Nanobody design against an Actinomadura STAS domain-containing protein

The starting design is a 120-residue nanobody modelled against a STAS domain-containing protein from Actinomadura. Structures and outcomes alike are computed, not measured: each change in binding is a prediction from the modelled interface.

Target sequence: MTASPSALPLGPRLRVDMAAAGPWIVIELFGELDLATVPALMEQAETAIAMTGAPWLALDLSQVSFCDSSGLNAFIRLWKHLRKVRGELALLRPHRRVFNLLERTGLDGVMQICDTLPA

Starting nanobody: QVQLVESGGGLVQPGGSLRLSCAASGFTLSSYPMSWVRQAPGEGFEWVSSIYPDGRISDGDSAKGRFTTSRDDAKNTLYLQMSNLQPEDTGVYYCATWRPIGGNRRRPSWGQGTQVTVSS

The predicted pose of the binder on its target:
Amino acid sequence: MTASPSALPLGPRLRVDMAAAGPWIVIELFGELDLATVPALMEQAETAIAMTGAPWLALDLSQVSFCDSSGLNAFIRLWKHLRKVRGELALLRPHRRVFNLLERTGLDGVMQICDTLPA
Amino acid sequence: QVQLVESGGGLVQPGGSLRLSCAASGFTLSSYPMSWVRQAPGEGFEWVSSIYPDGRISDGDSAKGRFTTSRDDAKNTLYLQMSNLQPEDTGVYYCATWRPIGGNRRRPSWGQGTQVTVSS
Repeated sequence: MTASPSALPLGPRLRVDMAAAGPWIVIELFGELDLATVPALMEQAETAIAMTGAPWLALDLSQVSFCDSSGLNAFIRLWKHLRKVRGELALLRPHRRVFNLLERTGLDGVMQICDTLPA
Repeated sequence: QVQLVESGGGLVQPGGSLRLSCAASGFTLSSYPMSWVRQAPGEGFEWVSSIYPDGRISDGDSAKGRFTTSRDDAKNTLYLQMSNLQPEDTGVYYCATWRPIGGNRRRPSWGQGTQVTVSS
């Protein structure tokens, strides 16, 4: 496989769906989290926070194939916002590569990372 | 179809009061969390308050001590009583809910908003 700089992706490489699971608002993410796609996550997540105030918000990462520092920064921004409004953030089911990134940056000690949502 | 219609906005002097209404149709509003959200000119949305099916109310920092959220289940209507209004409260006020779209999936629903303007 050869990717060239002139072949950089255009258009959406991230799909964002919303669901409910008990008290949780679940943001389901499909694809890649990087500088170009993070705005789509932030728009939907901030809408969810604006609509519910102090929500219990979960980011379902099970279908996230790639996450770089831009993606982590988005998680940090959401975590800070939810703390300010006394909500909760959980990261669901990150693949091993994404989990390792969270570990290397120490975010696994800061953010709730789960396989299933707490009751 | 789910509809939310806000009303009761207007021009008021600083220190004044307004009561906003949000008439809901197509669903029973007491069955879902309902929220007031505002947007000042040139800014993003700010959460104002929420009321939950069990009647619990949660207020944002801007609402504490000045705004009271309530609902009238018989009229299927959400209210925001605002007092001691200041120029910083100027903006479009929306009521919002999460519309079910099948299974556990949700989609946000908003009204068109009602304008609140606080100026001397």

Numbering is sequential along each chain, without an antibody scheme. The nanobody's CDR3 runs beside a target strand, with Asn104 and Arg106 making backbone hydrogen bonds to target Ala20 and Met18, and Arg105 forming a salt bridge with target Asp17. Nanobody Val37, Phe45, Trp47, Ala96, Trp98, Pro108 and Trp110 gather around the target helix spanning Thr47 to Thr52, where CDR1 Ser35 hydrogen-bonds to the Met51 backbone. All replacements are in the nanobody, and each variant is built on and compared with the current lead, initially this design.

Pro33Gln with Ser58Lys comes out ahead in the prediction. In CDR1, Pro33 has no lasting target contact, while glutamine just reaches target Met51 and Thr52. CDR2 position 58 makes no steady contact either way. The longer, polar glutamine may help, but the replacements are not separated. Both enter the current lead.

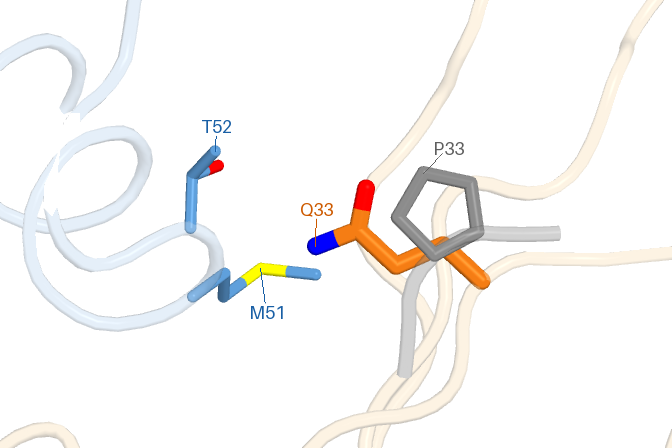
Pro33Gln near target Met51 and Thr52, with the old side chain gray, the new one orange and target residues blue. The close-ups each come from a single predicted structure, whose polar contacts are dashed; the text goes by what most predictions agree on, which may be fewer bonds.

Trp98Phe with Asn104Val, both in CDR3, is strongly disfavored by the calculation and cannot be placed reliably on the target. Trp98 lies against target Met18, Ile25, Ala48 and Met51, a nonpolar patch that a smaller ring may fill poorly. Valine also lacks the amide with which Asn104 bonds to the target Ala20 backbone. Either change could be responsible.

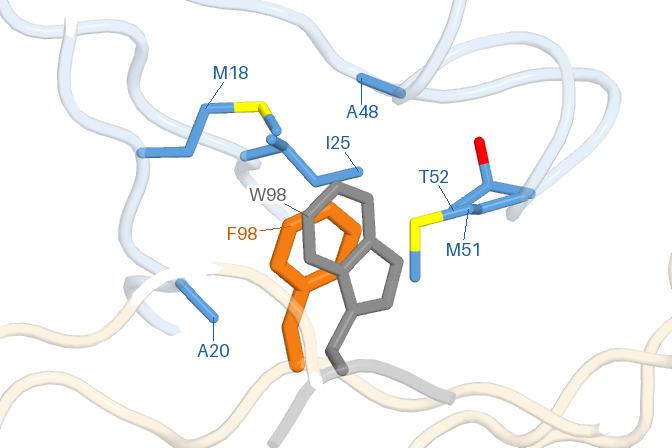
Trp98Phe with target Met18, Ala20, Ile25, Ala48, Met51 and Thr52.

Gln33Leu with Asn104Asp falls far behind in the prediction, also without a dependable placement. Leucine removes a polar group near target Met51, and aspartate, though shaped like asparagine, cannot donate a side-chain hydrogen bond to target Ala20. Their separate effects are unknown.

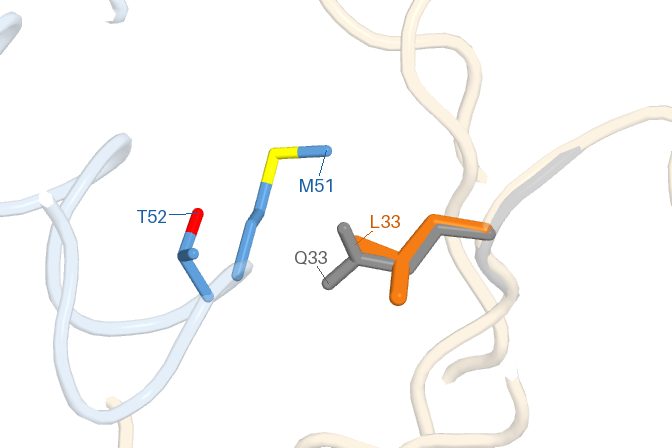
Gln33Leu, laid onto the earlier design's pose, beside target Met51 and Thr52.

The calculation heavily disfavors Thr97Glu with Asn104Thr and leaves the binding position uncertain. CDR3 Thr97 only grazes target Met51, so glutamate may bring a charge close to a nonpolar surface. The shorter threonine at 104 might also miss target Ala20.

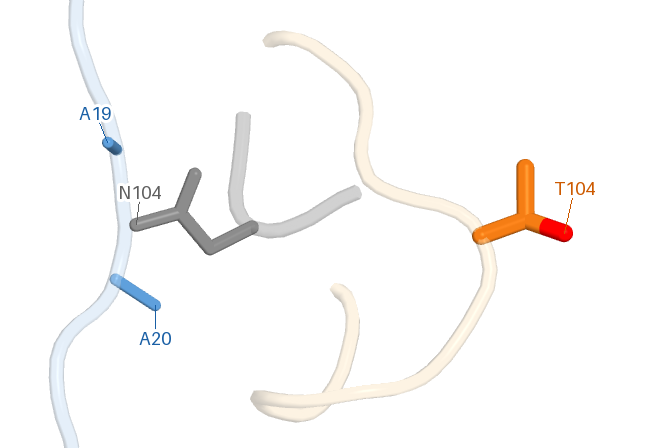
Asn104Thr, laid onto the earlier design's pose, beside target Ala19 and Ala20.

Arg106Ile comes out far ahead in the prediction. The backbone hydrogen bond to target Met18 remains, but where arginine rests only against Ala20, isoleucine covers Met18, Ala19 and Ala20. A branched hydrocarbon probably suits this nonpolar stretch better than a long, charged side chain. This variant becomes the current lead.

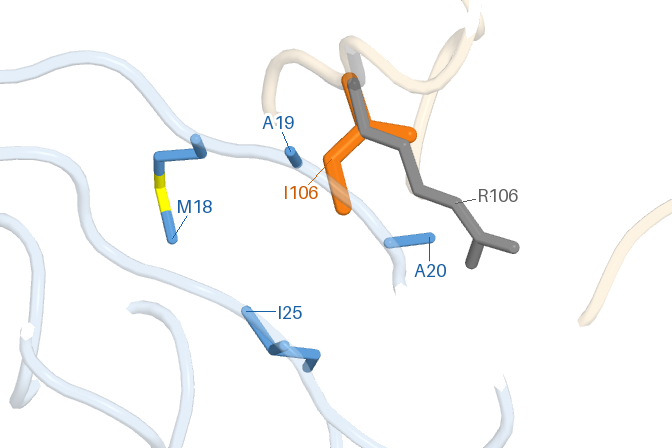
Arg106Ile with target Met18, Ala19, Ala20 and Ile25.

Arg105Tyr is about level in the prediction. In the current lead, Arg105 forms its salt bridge with target Glu28. Tyrosine hydrogen-bonds to that residue instead and lies against target Asp17, Ala19 and Glu28, perhaps making up for the lost charge pairing. Arg105 stays.

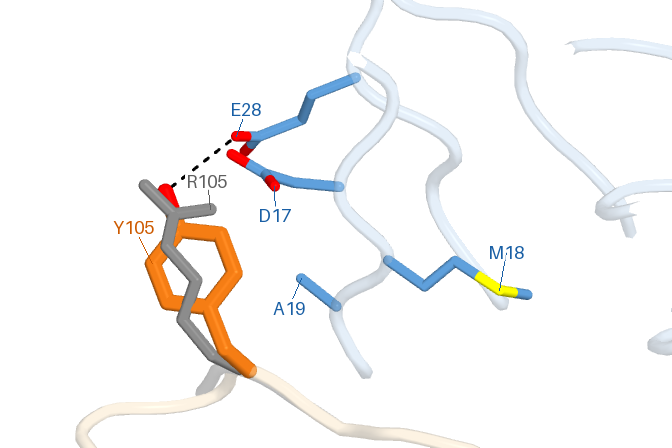
Arg105Tyr with target Asp17, Met18, Ala19 and Glu28.

Thr97Val with Ile106Met is sharply disfavored by the calculation. Valine brushes target Met51 as threonine does, and methionine keeps isoleucine's contacts while reaching target Ile25. Nanobody Phe45 also gains contact with target Ala50, and nanobody Asp61 a salt bridge with target Arg86. These added contacts do not explain the decline.

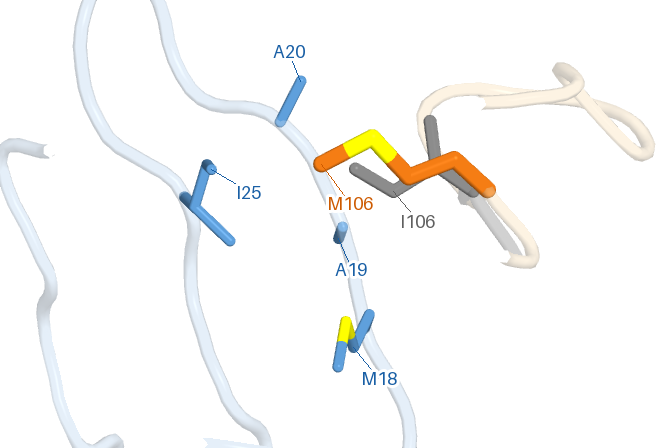
Ile106Met with target Met18, Ala19, Ala20 and Ile25.

Arg105His with Ile106Thr ends up far behind in the prediction. Histidine touches target Ala19 and trades the Glu28 salt bridge for a hydrogen bond. Threonine keeps the backbone bond to target Met18 but loses contact with Ala20. Reduced nonpolar coverage is a plausible cause, though this pair cannot establish it.

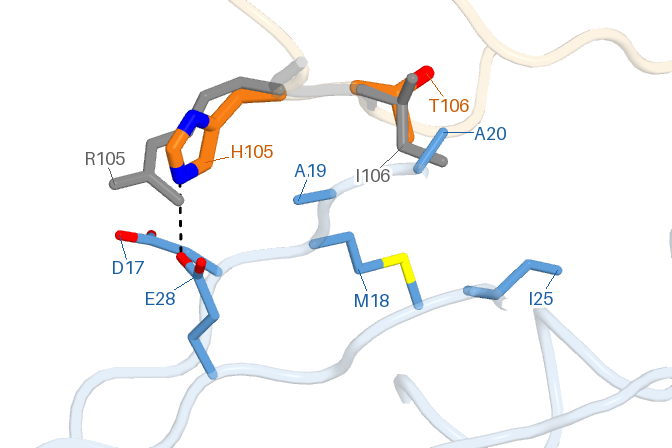
Arg105His and Ile106Thr with target Asp17, Met18, Ala19, Ala20, Ile25 and Glu28.

Pro53Ser with Ile106Arg is strongly disfavored by the calculation. CDR2 position 53 has no steady target contact before or after. The restored arginine keeps only the backbone bond to target Met18, giving up isoleucine's side-chain contacts. This mirrors the earlier gain from Arg106Ile, although Ser53 may contribute.

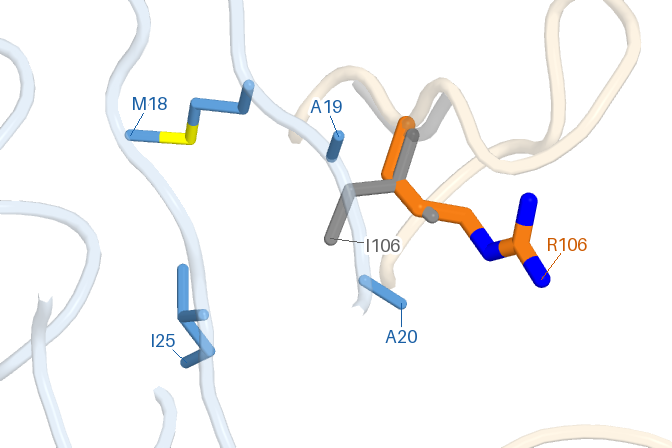
Ile106Arg with target Met18, Ala19, Ala20 and Ile25.

Ile106Val comes out behind in the prediction. One carbon smaller, valine still meets target Met18 and Ala19 but no longer Ala20. Nanobody Asn104 loses its side-chain hydrogen bond to Ala20, and Gln33 loses one that it makes to the target Met51 backbone in the current lead. Isoleucine's extra reach may help seat the wider interface.

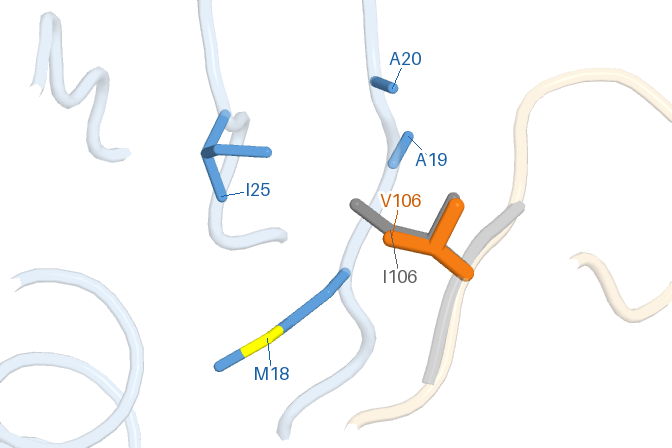
Ile106Val with target Met18, Ala19, Ala20 and Ile25.

The calculation disfavors Ser35Asp. Serine hydrogen-bonds to the target Met51 backbone, whereas aspartate merely rests against that residue. The likely reason is that a hydroxyl can donate a hydrogen bond to a backbone carbonyl and a carboxylate cannot.

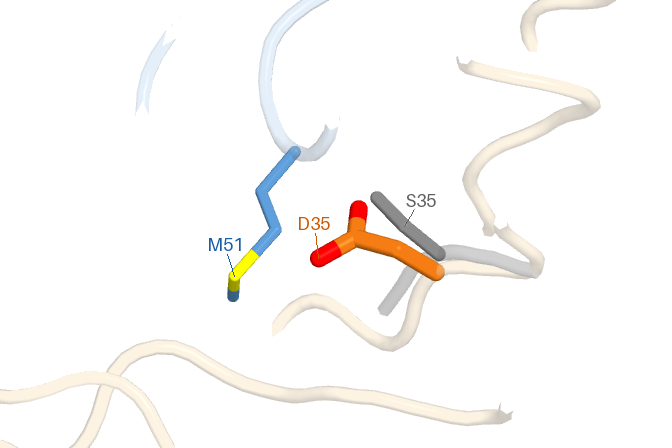
Ser35Asp beside target Met51.

Asn104Ser with Ile106Val lands behind in the prediction. Serine preserves the backbone pairing with target Ala20 but lacks the side-chain bond, and valine again misses Ala20. Ile106Val alone also loses that bond and falls behind, so no separate cost can be assigned to serine.

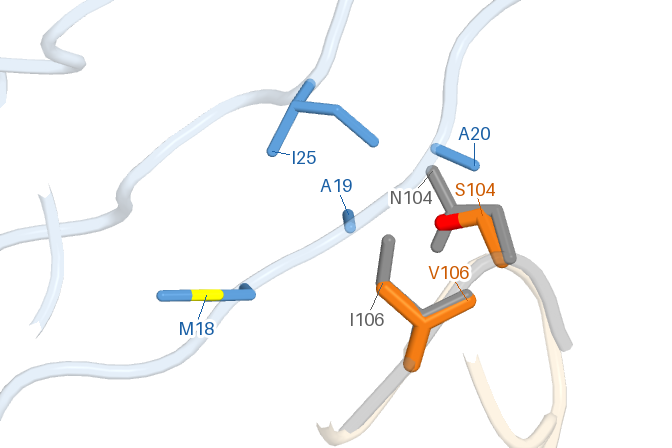
Asn104Ser and Ile106Val with target Met18, Ala19, Ala20 and Ile25.

Ser50Gly with Ile106Asn is heavily disfavored by the calculation, which finds no trustworthy arrangement for the complex. CDR2 Ser50 has only slight contact with target Met51, but glycine could loosen the nanobody's backbone there. Asparagine offers a polar amide to the nonpolar stretch that isoleucine covers. Either or both may matter.

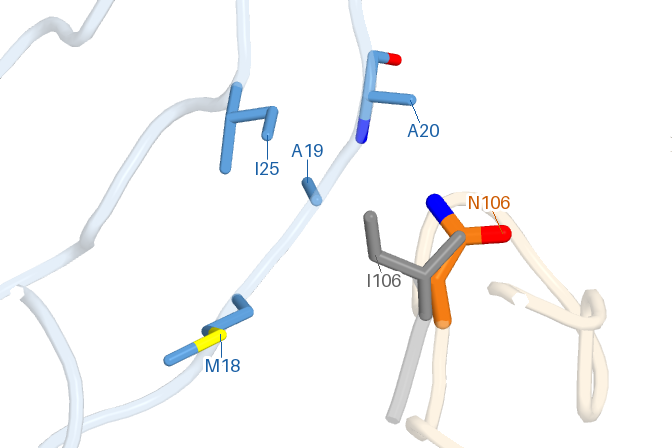
Ile106Asn with target Met18, Ala19, Ala20 and Ile25.

Arg99Glu with Arg105Lys comes out ahead in the prediction. CDR3 position 99 has no persistent target contact as either residue, and lysine keeps arginine's salt bridge to target Glu28. The contacts leave the gain unexplained, and neither replacement can be credited alone. Both join the current lead.

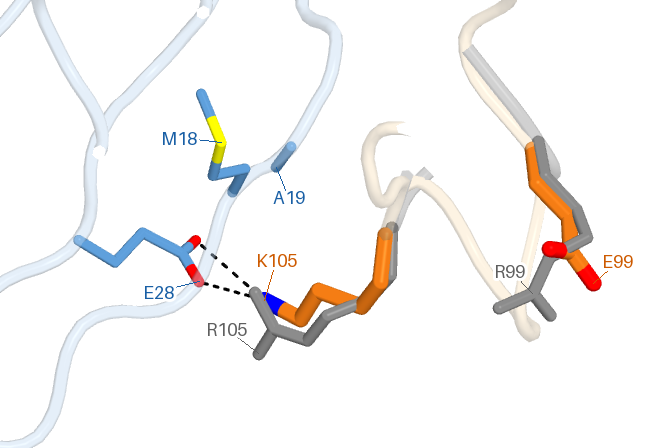
Arg99Glu and Arg105Lys with target Met18, Ala19 and Glu28.

Ile106Thr by itself falls far behind in the prediction. Threonine retains the backbone bond and contacts with target Met18 and Ala19 but misses Ala20, and nanobody Asn104 loses its side-chain bond there. Valine has a similar shape and costs less, albeit on an earlier lead, which suggests that polarity adds to the penalty for short reach.

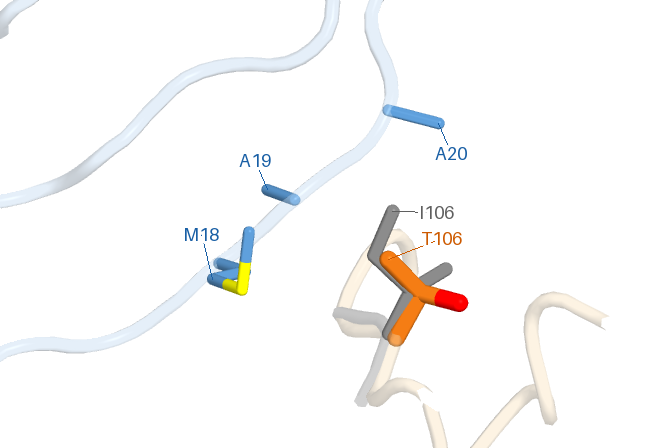
Ile106Thr with target Met18, Ala19 and Ala20.

Ala96Pro is disfavored by the calculation. Both residues touch target Met51 from the base of CDR3, but nanobody Gln33 loses its hydrogen bond to the Met51 backbone. Proline's rigid ring may shift the fit around the helix.

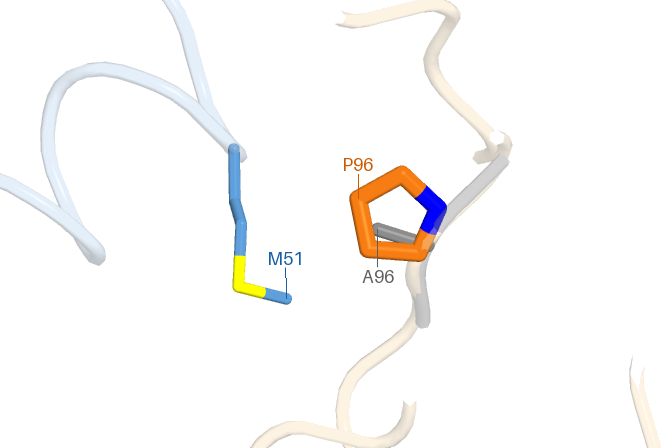
Ala96Pro beside target Met51.

The best design overall carries Pro33Gln, Ser58Lys, Arg99Glu, Arg105Lys and Arg106Ile. It comes out far ahead of the starting design in the prediction, with a confidently modelled interface.

Final nanobody: QVQLVESGGGLVQPGGSLRLSCAASGFTLSSYQMSWVRQAPGEGFEWVSSIYPDGRIKDGDSAKGRFTTSRDDAKNTLYLQMSNLQPEDTGVYYCATWEPIGGNKIRPSWGQGTQVTVSS

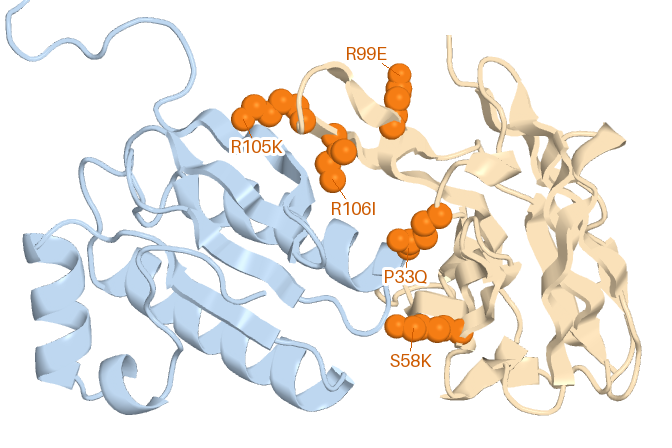
The final complex, with the target pale blue, the nanobody pale orange and side chains that differ from the start as orange spheres.

Along the target strand from Met18 to Ala20, the predictions favor backbone pairing through nanobody positions 104 and 106, with isoleucine at 106 covering the nonpolar surface. Shorter, polar or charged residues there fare worse, as does methionine in its one paired test. Asn104 adds a side-chain bond to target Ala20 and is the cautious choice, though it is never replaced alone. Position 105 needs a partner for target Glu28: lysine or arginine supplies a salt bridge, and tyrosine does about as well as arginine.

At the target helix, the predictions favor a nonpolar cradle around Ala50 and Met51, formed by nanobody Val37, Trp47, Ala96, Trp98, Pro108 and Trp110, with the large Trp98 ring bridging to the strands. Most of these are supported by modelled contacts rather than individual replacements. Gln33 and Ser35 supply hydrogen bonds to the target Met51 backbone, and the calculation argues against aspartate at 35 and proline at 96, each of which costs one of those bonds.